Biochemist: The target is a LuxR family transcriptional regulator from an unclassified Bradyrhizobium.

Target sequence: MYASGQVARVEVERAVTAPASLRVLVIDDDESVGAAIKVFLARRRCRTELASGAYAGIQALGLSDFDIVLVDLFMTGMSGLDAIAYIRQRSAVPIIAMSGFRLRSSLEPIDYLGTAMQRGASSCIRKPFSSRQLIEAIDLSLGSGVHSGVSLR

Starting nanobody, numbered sequentially like the target: QVQLQESGGGLVQAGGSLRLSCAASGRNLRFKYWGWYRQAPGKERELVATIDDEGETKYADSVRGRFTIARDNAKNTVYLQMNSLNPEDTAVYYCNALYTSGGFQFKIFYWGQGTQVTVSS

Backbone model:
Amino acid sequence: MYASGQVARVEVERAVTAPASLRVLVIDDDESVGAAIKVFLARRRCRTELASGAYAGIQALGLSDFDIVLVDLFMTGMSGLDAIAYIRQRSAVPIIAMSGFRLRSSLEPIDYLGTAMQRGASSCIRKPFSSRQLIEAIDLSLGSGVHSGVSLR
Amino acid sequence: QVQLQESGGGLVQAGGSLRLSCAASGRNLRFKYWGWYRQAPGKERELVATIDDEGETKYADSVRGRFTIARDNAKNTVYLQMNSLNPEDTAVYYCNALYTSGGFQFKIFYWGQGTQVTVSS
């Protein structure tokens, strides 16, 4: 515990006016991707929590409030698409779906971003991305999470 | 935060006209395209009209020749002029807009909350 507890109690009376950082949850079972995203978002003053899969991410959402959730679509176990649908049924939080760059030609890579948005994602972004691209995606997605799963055809 | 807000809905007699508007606020974004959708009671939401950033339009068969979509990029607004209305046009009308960046790397749809159009016989 930090030694600022007594000072923090005095400053807490006035800290109501201090800006809060963004709380970001990243649901991705690739630890290196999660770590990279956390580094990227440090430039935006984000408190980034990493969840290594859909169940861990869903549990984290039950314990804390987040401003935005990033969900990888291609995870082992519960898929990102199923995670997005589950989260949307229980929360209006903005969700950015993240897709990989693989499997562009022979498998169905084109429509899973559209399917993610149909399942309740607010937006989607394709890997790889820079820190600037991710920060912009987050800023554009804030406040956009309240939709009833409208189908886009 | 970007928000879309529809306006211009209301009650109109058959044969009449209405003009719907949908304005984006929060950020000055150049949208790839705008769309109007409608949902009548007990029915699925359906596409009514779209307009892209090159001015190309598409219309549902049920409204072709009666409805006109137009966009005003300076006001970040889309319009739907609805003429020769009939009771089957009664629905909640929603606008949406697509923004993309990085080519097609990032995509987001914004949706309005809807405006009621009621056409009485």

Structural biologist: All structures and binding outcomes here are predicted rather than measured.

Biochemist: What does the binder swap Ile108Tyr do?

Structural biologist: It is predicted to be very damaging. Ile108, in CDR3, rests against target Ser123 and Ser141. With tyrosine, the nanobody cannot be reliably placed, perhaps because the ring fits that space poorly.

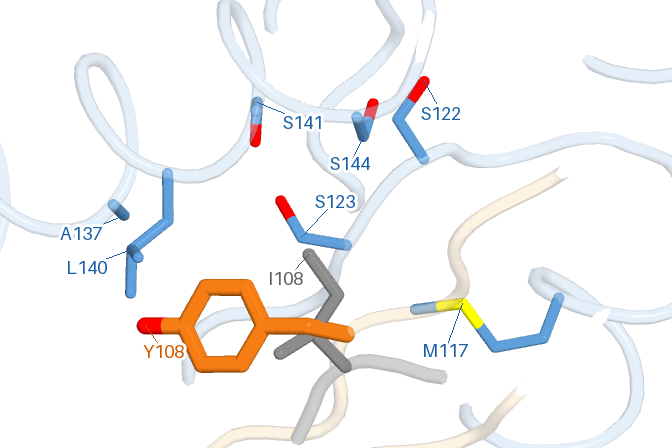
Ile108Tyr near target Ser123 and Ser141, with the old side chain gray, the new one orange and target residues blue. In every panel, a dashed line is a polar contact in that particular model; the text goes by what most predictions agree on, which may be fewer bonds.

Biochemist: And Ser101Gly?

Structural biologist: That is computed to be unfavorable. A glancing contact with target Glu136 disappears, and the hydrogen bond to target Gln133 passes from binder Gln105 to the Gly102 backbone. Another glycine here may loosen the loop.

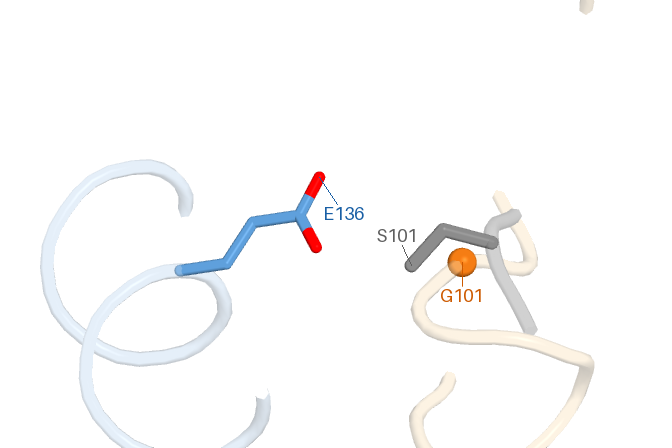
Ser101Gly beside target Glu136.

Biochemist: What about Asn96Glu/Tyr99Phe/Phe104Tyr/Phe106Leu?

Structural biologist: This design is predicted to bind far worse, with no dependable placement. Binder Asn96 and Phe104 have no steady contacts to lose, but Tyr99 meets target Leu140, and Phe106 covers target Ser123, Ile125, Ala137 and Leu140. Disturbing that largely hydrophobic patch could be responsible, though no swap is isolated.

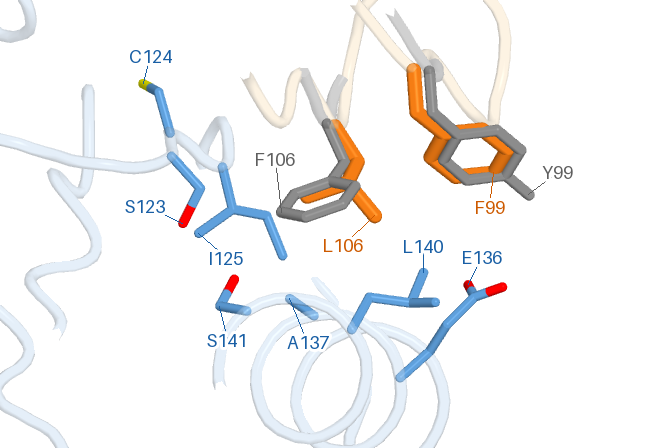
Tyr99Phe/Phe106Leu with target Ile125, Ala137 and Leu140.

Biochemist: How does Leu29Ser/Ser101Leu/Phe104Tyr/Ile108Glu fare?

Structural biologist: It is far inferior by the score, and its pose is uncertain. Binder Leu29 normally touches target Leu140, and both it and Ile108 become polar. Burying a charge at 108 is one possible cost.

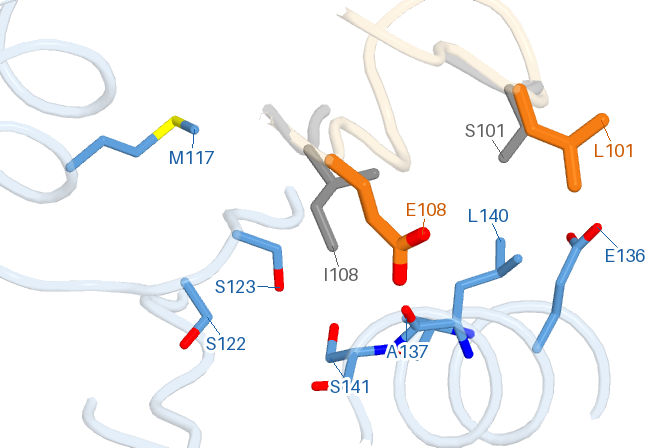
Ser101Leu/Ile108Glu laid onto the earlier pose, near target Ser123, Glu136 and Ser141.

Biochemist: And Phe109Tyr?

Structural biologist: It is predicted to be tolerated, without gain, so the start remains our reference. The ring keeps target Met117 but loses Leu152, while binder Lys107 settles against target Cys124. The hydroxyl seems to add little.

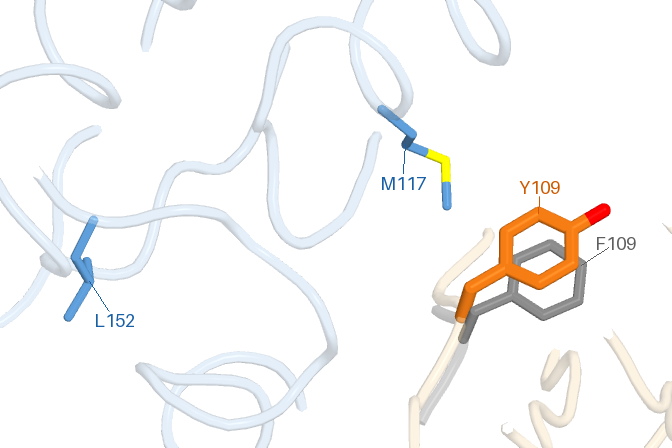
Phe109Tyr with target Met117 and Leu152.

Biochemist: What happens with Tyr99Gly?

Structural biologist: It is predicted to be harmful. The ring's contact with target Leu140 vanishes, and binder Arg27 and Leu29 also leave that leucine as the nanobody shifts. Binder Tyr37 and Asn96 reach target Met117, apparently without compensating.

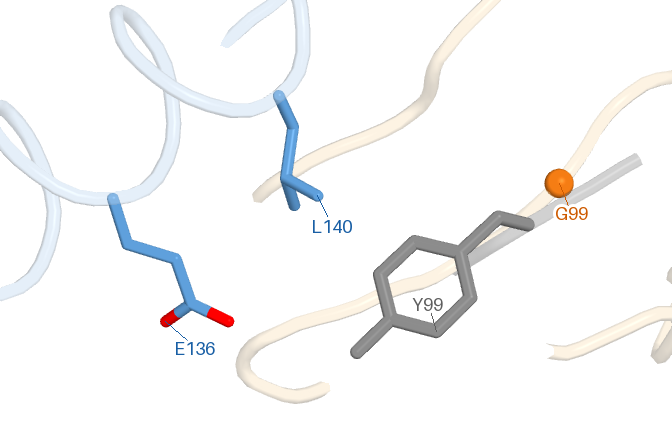
Tyr99Gly with target Glu136 and Leu140.

Biochemist: And Phe104Gly?

Structural biologist: That is predicted to be advantageous and becomes the reference. The phenylalanine has no steady partner, whereas glycine makes a backbone hydrogen bond to target Arg126. Dropping an idle ring may let the loop approach more closely.

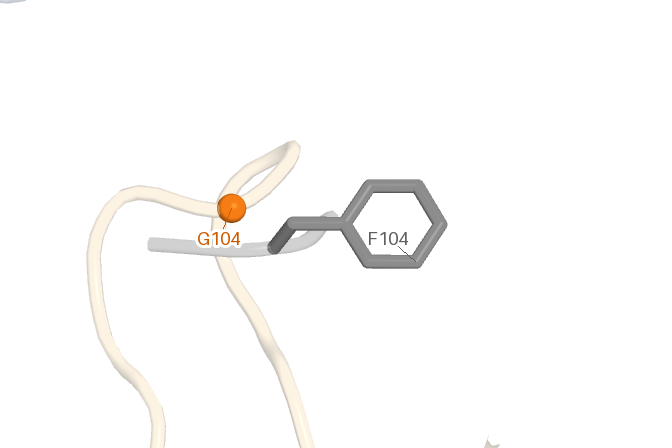
Phe104Gly, with no target residue near enough to draw.

Biochemist: What about Phe106Val/Lys107Tyr/Ile108Thr/Phe109Lys?

Structural biologist: It is computed to be strongly unfavorable. Val106 keeps target Ile125 and Ala137 but loses Ser123 and Leu140, and the shifted pose pulls CDR1 off Leu140. Binder Tyr107, Thr108 and Lys109 add hydrogen bonds to target Arg126, Ser123 and Ser122, respectively. These seemingly cannot replace the hydrophobic bulk removed.

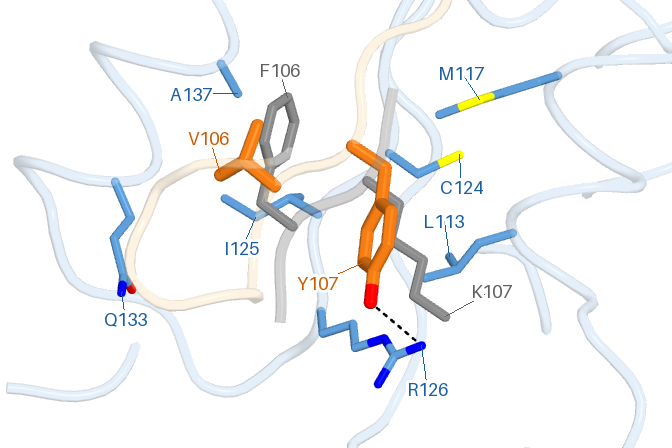
Phe106Val/Lys107Tyr with target Leu113, Ile125, Arg126 and Ala137.

Biochemist: And Phe106Leu alone?

Structural biologist: It is predicted to bind far worse, and no convincing complex emerges. Leucine is hydrophobic too, so the patch around target Ile125 and Ala137 probably selects for shape as well.

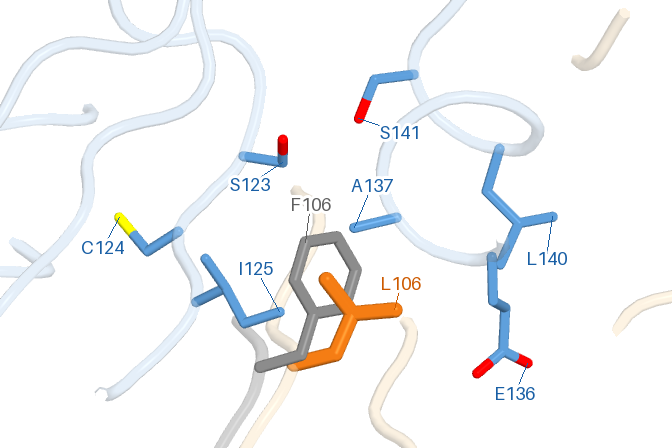
Phe106Leu with target Ser123, Ile125, Ala137 and Leu140.

Biochemist: How about Arg27Thr/Leu29Phe/Phe106Tyr/Tyr110Thr?

Structural biologist: This is predicted to be very harmful, leaving the pose unresolved. All the replaced residues meet target Leu140, Tyr110 through a hydrogen bond to its backbone. Tyr106 also brings a hydroxyl toward a nonpolar patch, but the effects cannot be separated.

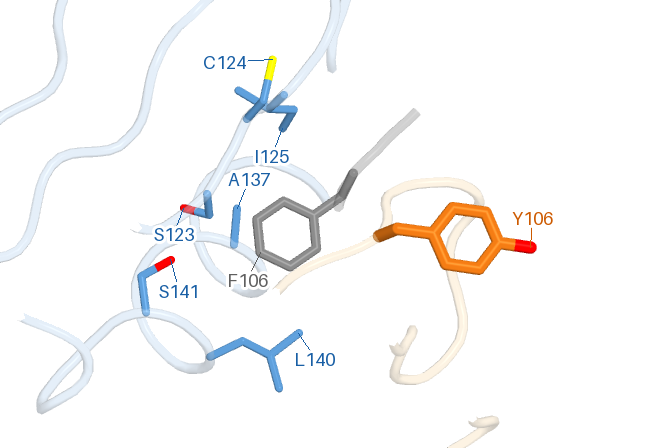
Phe106Tyr laid onto the earlier pose, near target Ile125, Ala137 and Leu140.

Biochemist: And Gly103Trp/Gly104Glu/Lys107Phe/Ile108Tyr?

Structural biologist: That design is far inferior by the score and has no trustworthy placement. In the reference, the two glycines make backbone hydrogen bonds to target Arg102 and Arg126, which larger residues might hinder. Ile108Tyr is also already suspect from the starting design.

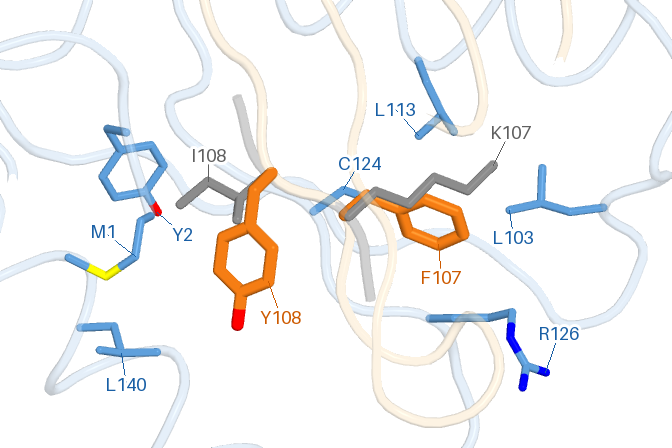
Lys107Phe/Ile108Tyr with target Leu113, Cys124, Arg126 and Leu140.

Biochemist: What does Leu98Met/Thr100Val/Phe106Ile/Lys107Ser do?

Structural biologist: It is predicted to bind better, and all four swaps join Phe104Gly in the reference. Met98 lies against target Leu113, which leucine only grazes, while position 100 still lacks a steady partner. Ile106 keeps target Ile125 and Ala137, exchanging Ser123 and Leu140 for Gln133 and Glu136. Ser107 retains target Leu113 and the backbone pairing with Cys124, which needs no lysine.

The nanobody shifts, bringing its Tyr37 and Asn96 onto target Met117 as CDR1 leaves Leu140. Tyr99Gly makes a similar exchange, so that alone does not explain the gain, and no single swap can be credited.

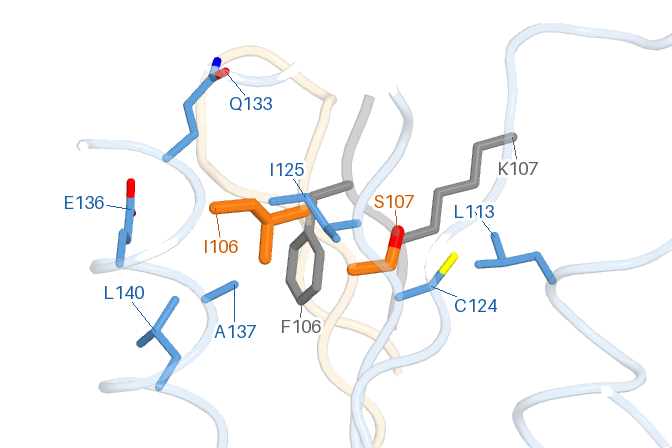
Phe106Ile/Lys107Ser with target Leu113, Cys124, Ile125, Gln133 and Ala137.

Biochemist: And Arg27Gly/Asn96Ser/Phe109Leu/Tyr110Ser?

Structural biologist: It is computed to be highly unfavorable, with no reliable pose. In the reference, Phe109 now spans target Leu113, Met117 and Ala121 through Ser123, Asn96 touches target Met117, and Tyr110 meets target Ser144. Shrinking them together probably removes too much contact surface.

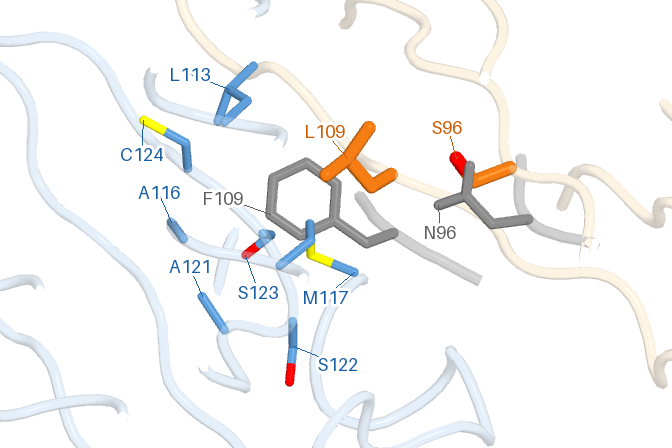
Asn96Ser/Phe109Leu with target Leu113, Met117, Ala121 and Ser122.

Biochemist: What about Gly102Arg/Ile106Phe/Ile108Leu/Phe109Gly?

Structural biologist: It is predicted to be very damaging. Gly109 keeps the backbone bond to target Ser122 but loses all the ring's packing, and Arg102 in the binder loses glycine's bond to target Gln133. The pose moves, and Phe106 regaining target Leu140 apparently cannot offset those losses.

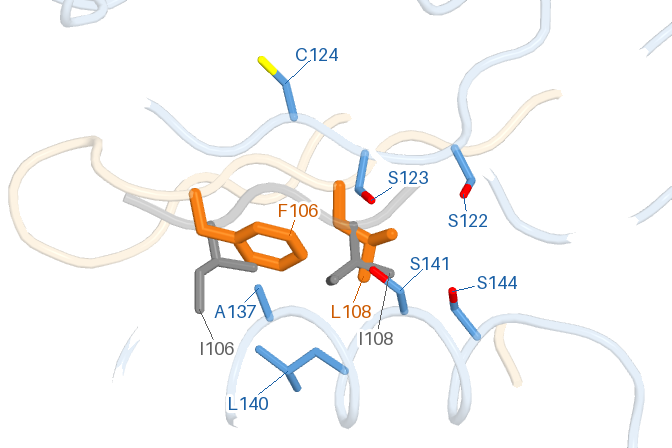
Ile106Phe/Ile108Leu with target Ser123, Cys124, Ala137 and Leu140.

Biochemist: And Gly104Asn/Ile106Gln/Ser107Arg/Phe109Tyr?

Structural biologist: This is predicted to bind far worse, and its placement is unclear. Polar glutamine probably suits target Ile125 and Ala137 poorly. Phe109Tyr, tolerated in the starting design, might also matter now that the ring is more enclosed.

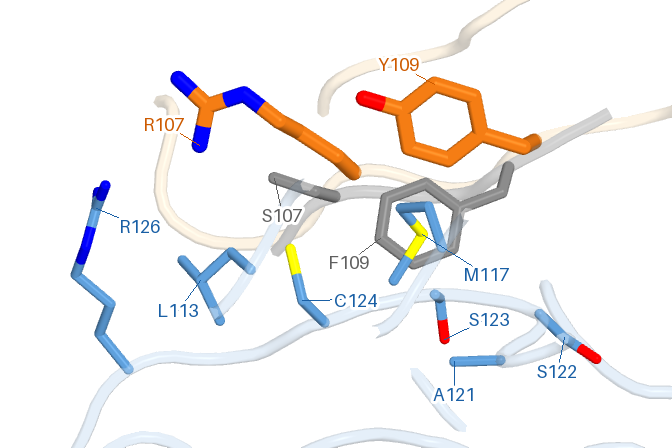
Ser107Arg/Phe109Tyr with target Leu113, Met117, Cys124 and Arg126.

Biochemist: How does Lys58Asn fare?

Structural biologist: It is predicted to be harmless, but is not kept. Neither residue at this CDR2 position steadily touches the target, which fits the lack of change.

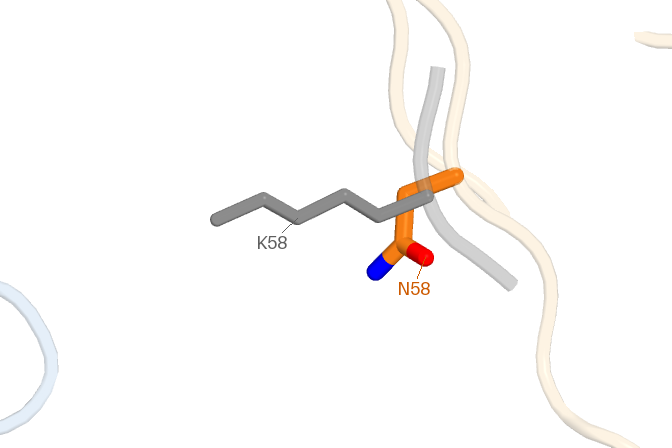
Lys58Asn, with no target residue near enough to draw.

Biochemist: And Ile108Leu?

Structural biologist: It is inferior by the score. Leucine keeps target Leu140 and even adds Ser123, so the contacts do not explain the result. Isoleucine's branching near the backbone may better support an extended strand.

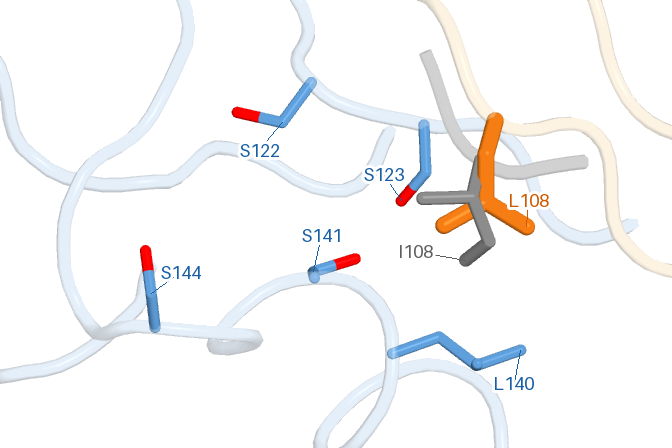
Ile108Leu with target Ser123, Leu140 and Ser141.

Biochemist: Which design comes out best overall?

Structural biologist: The one carrying Leu98Met/Thr100Val/Phe104Gly/Phe106Ile/Lys107Ser. It is predicted to bind far better than the start, with a confidently modelled interface.

Its sequence: QVQLQESGGGLVQAGGSLRLSCAASGRNLRFKYWGWYRQAPGKERELVATIDDEGETKYADSVRGRFTIARDNAKNTVYLQMNSLNPEDTAVYYCNAMYVSGGGQISIFYWGQGTQVTVSS

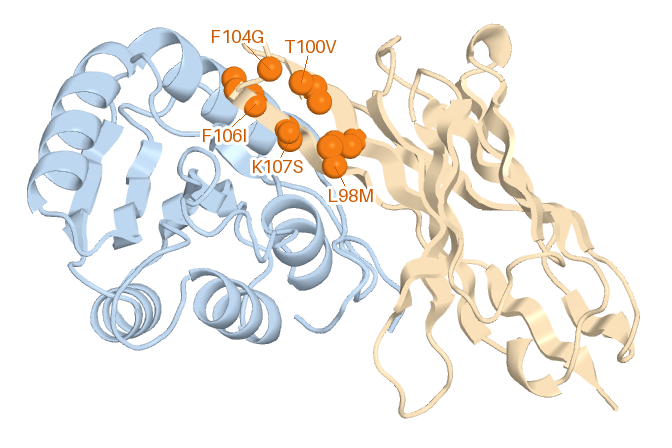
The whole final complex, target pale blue and binder pale orange, with side chains that differ from the start as orange spheres.

Biochemist: So what does this target want from a binder?

Structural biologist: The predictions favor a CDR3 running along the target's strand, with binder Gln105, Ser107 and Phe109 pairing through their backbones with target Arg126, Cys124 and Ser122. Well-fitted hydrophobic side chains surround that pairing: Ile106 on target Ile125 and Ala137, Ile108 on target Leu140, and Phe109 on target Leu113 and Met117, supported by binder Met98 and Tyr37. At the loop tip, they favor glycine at 104 and serine at 101, which hydrogen-bonds to target Glu136.

They disfavor leucine at 106 and leucine or tyrosine at 108. Less certainly, since the evidence comes from combined swaps, they argue against polar residues at 106 or 108, a smaller side chain at 109, and bulk in place of the loop's glycines.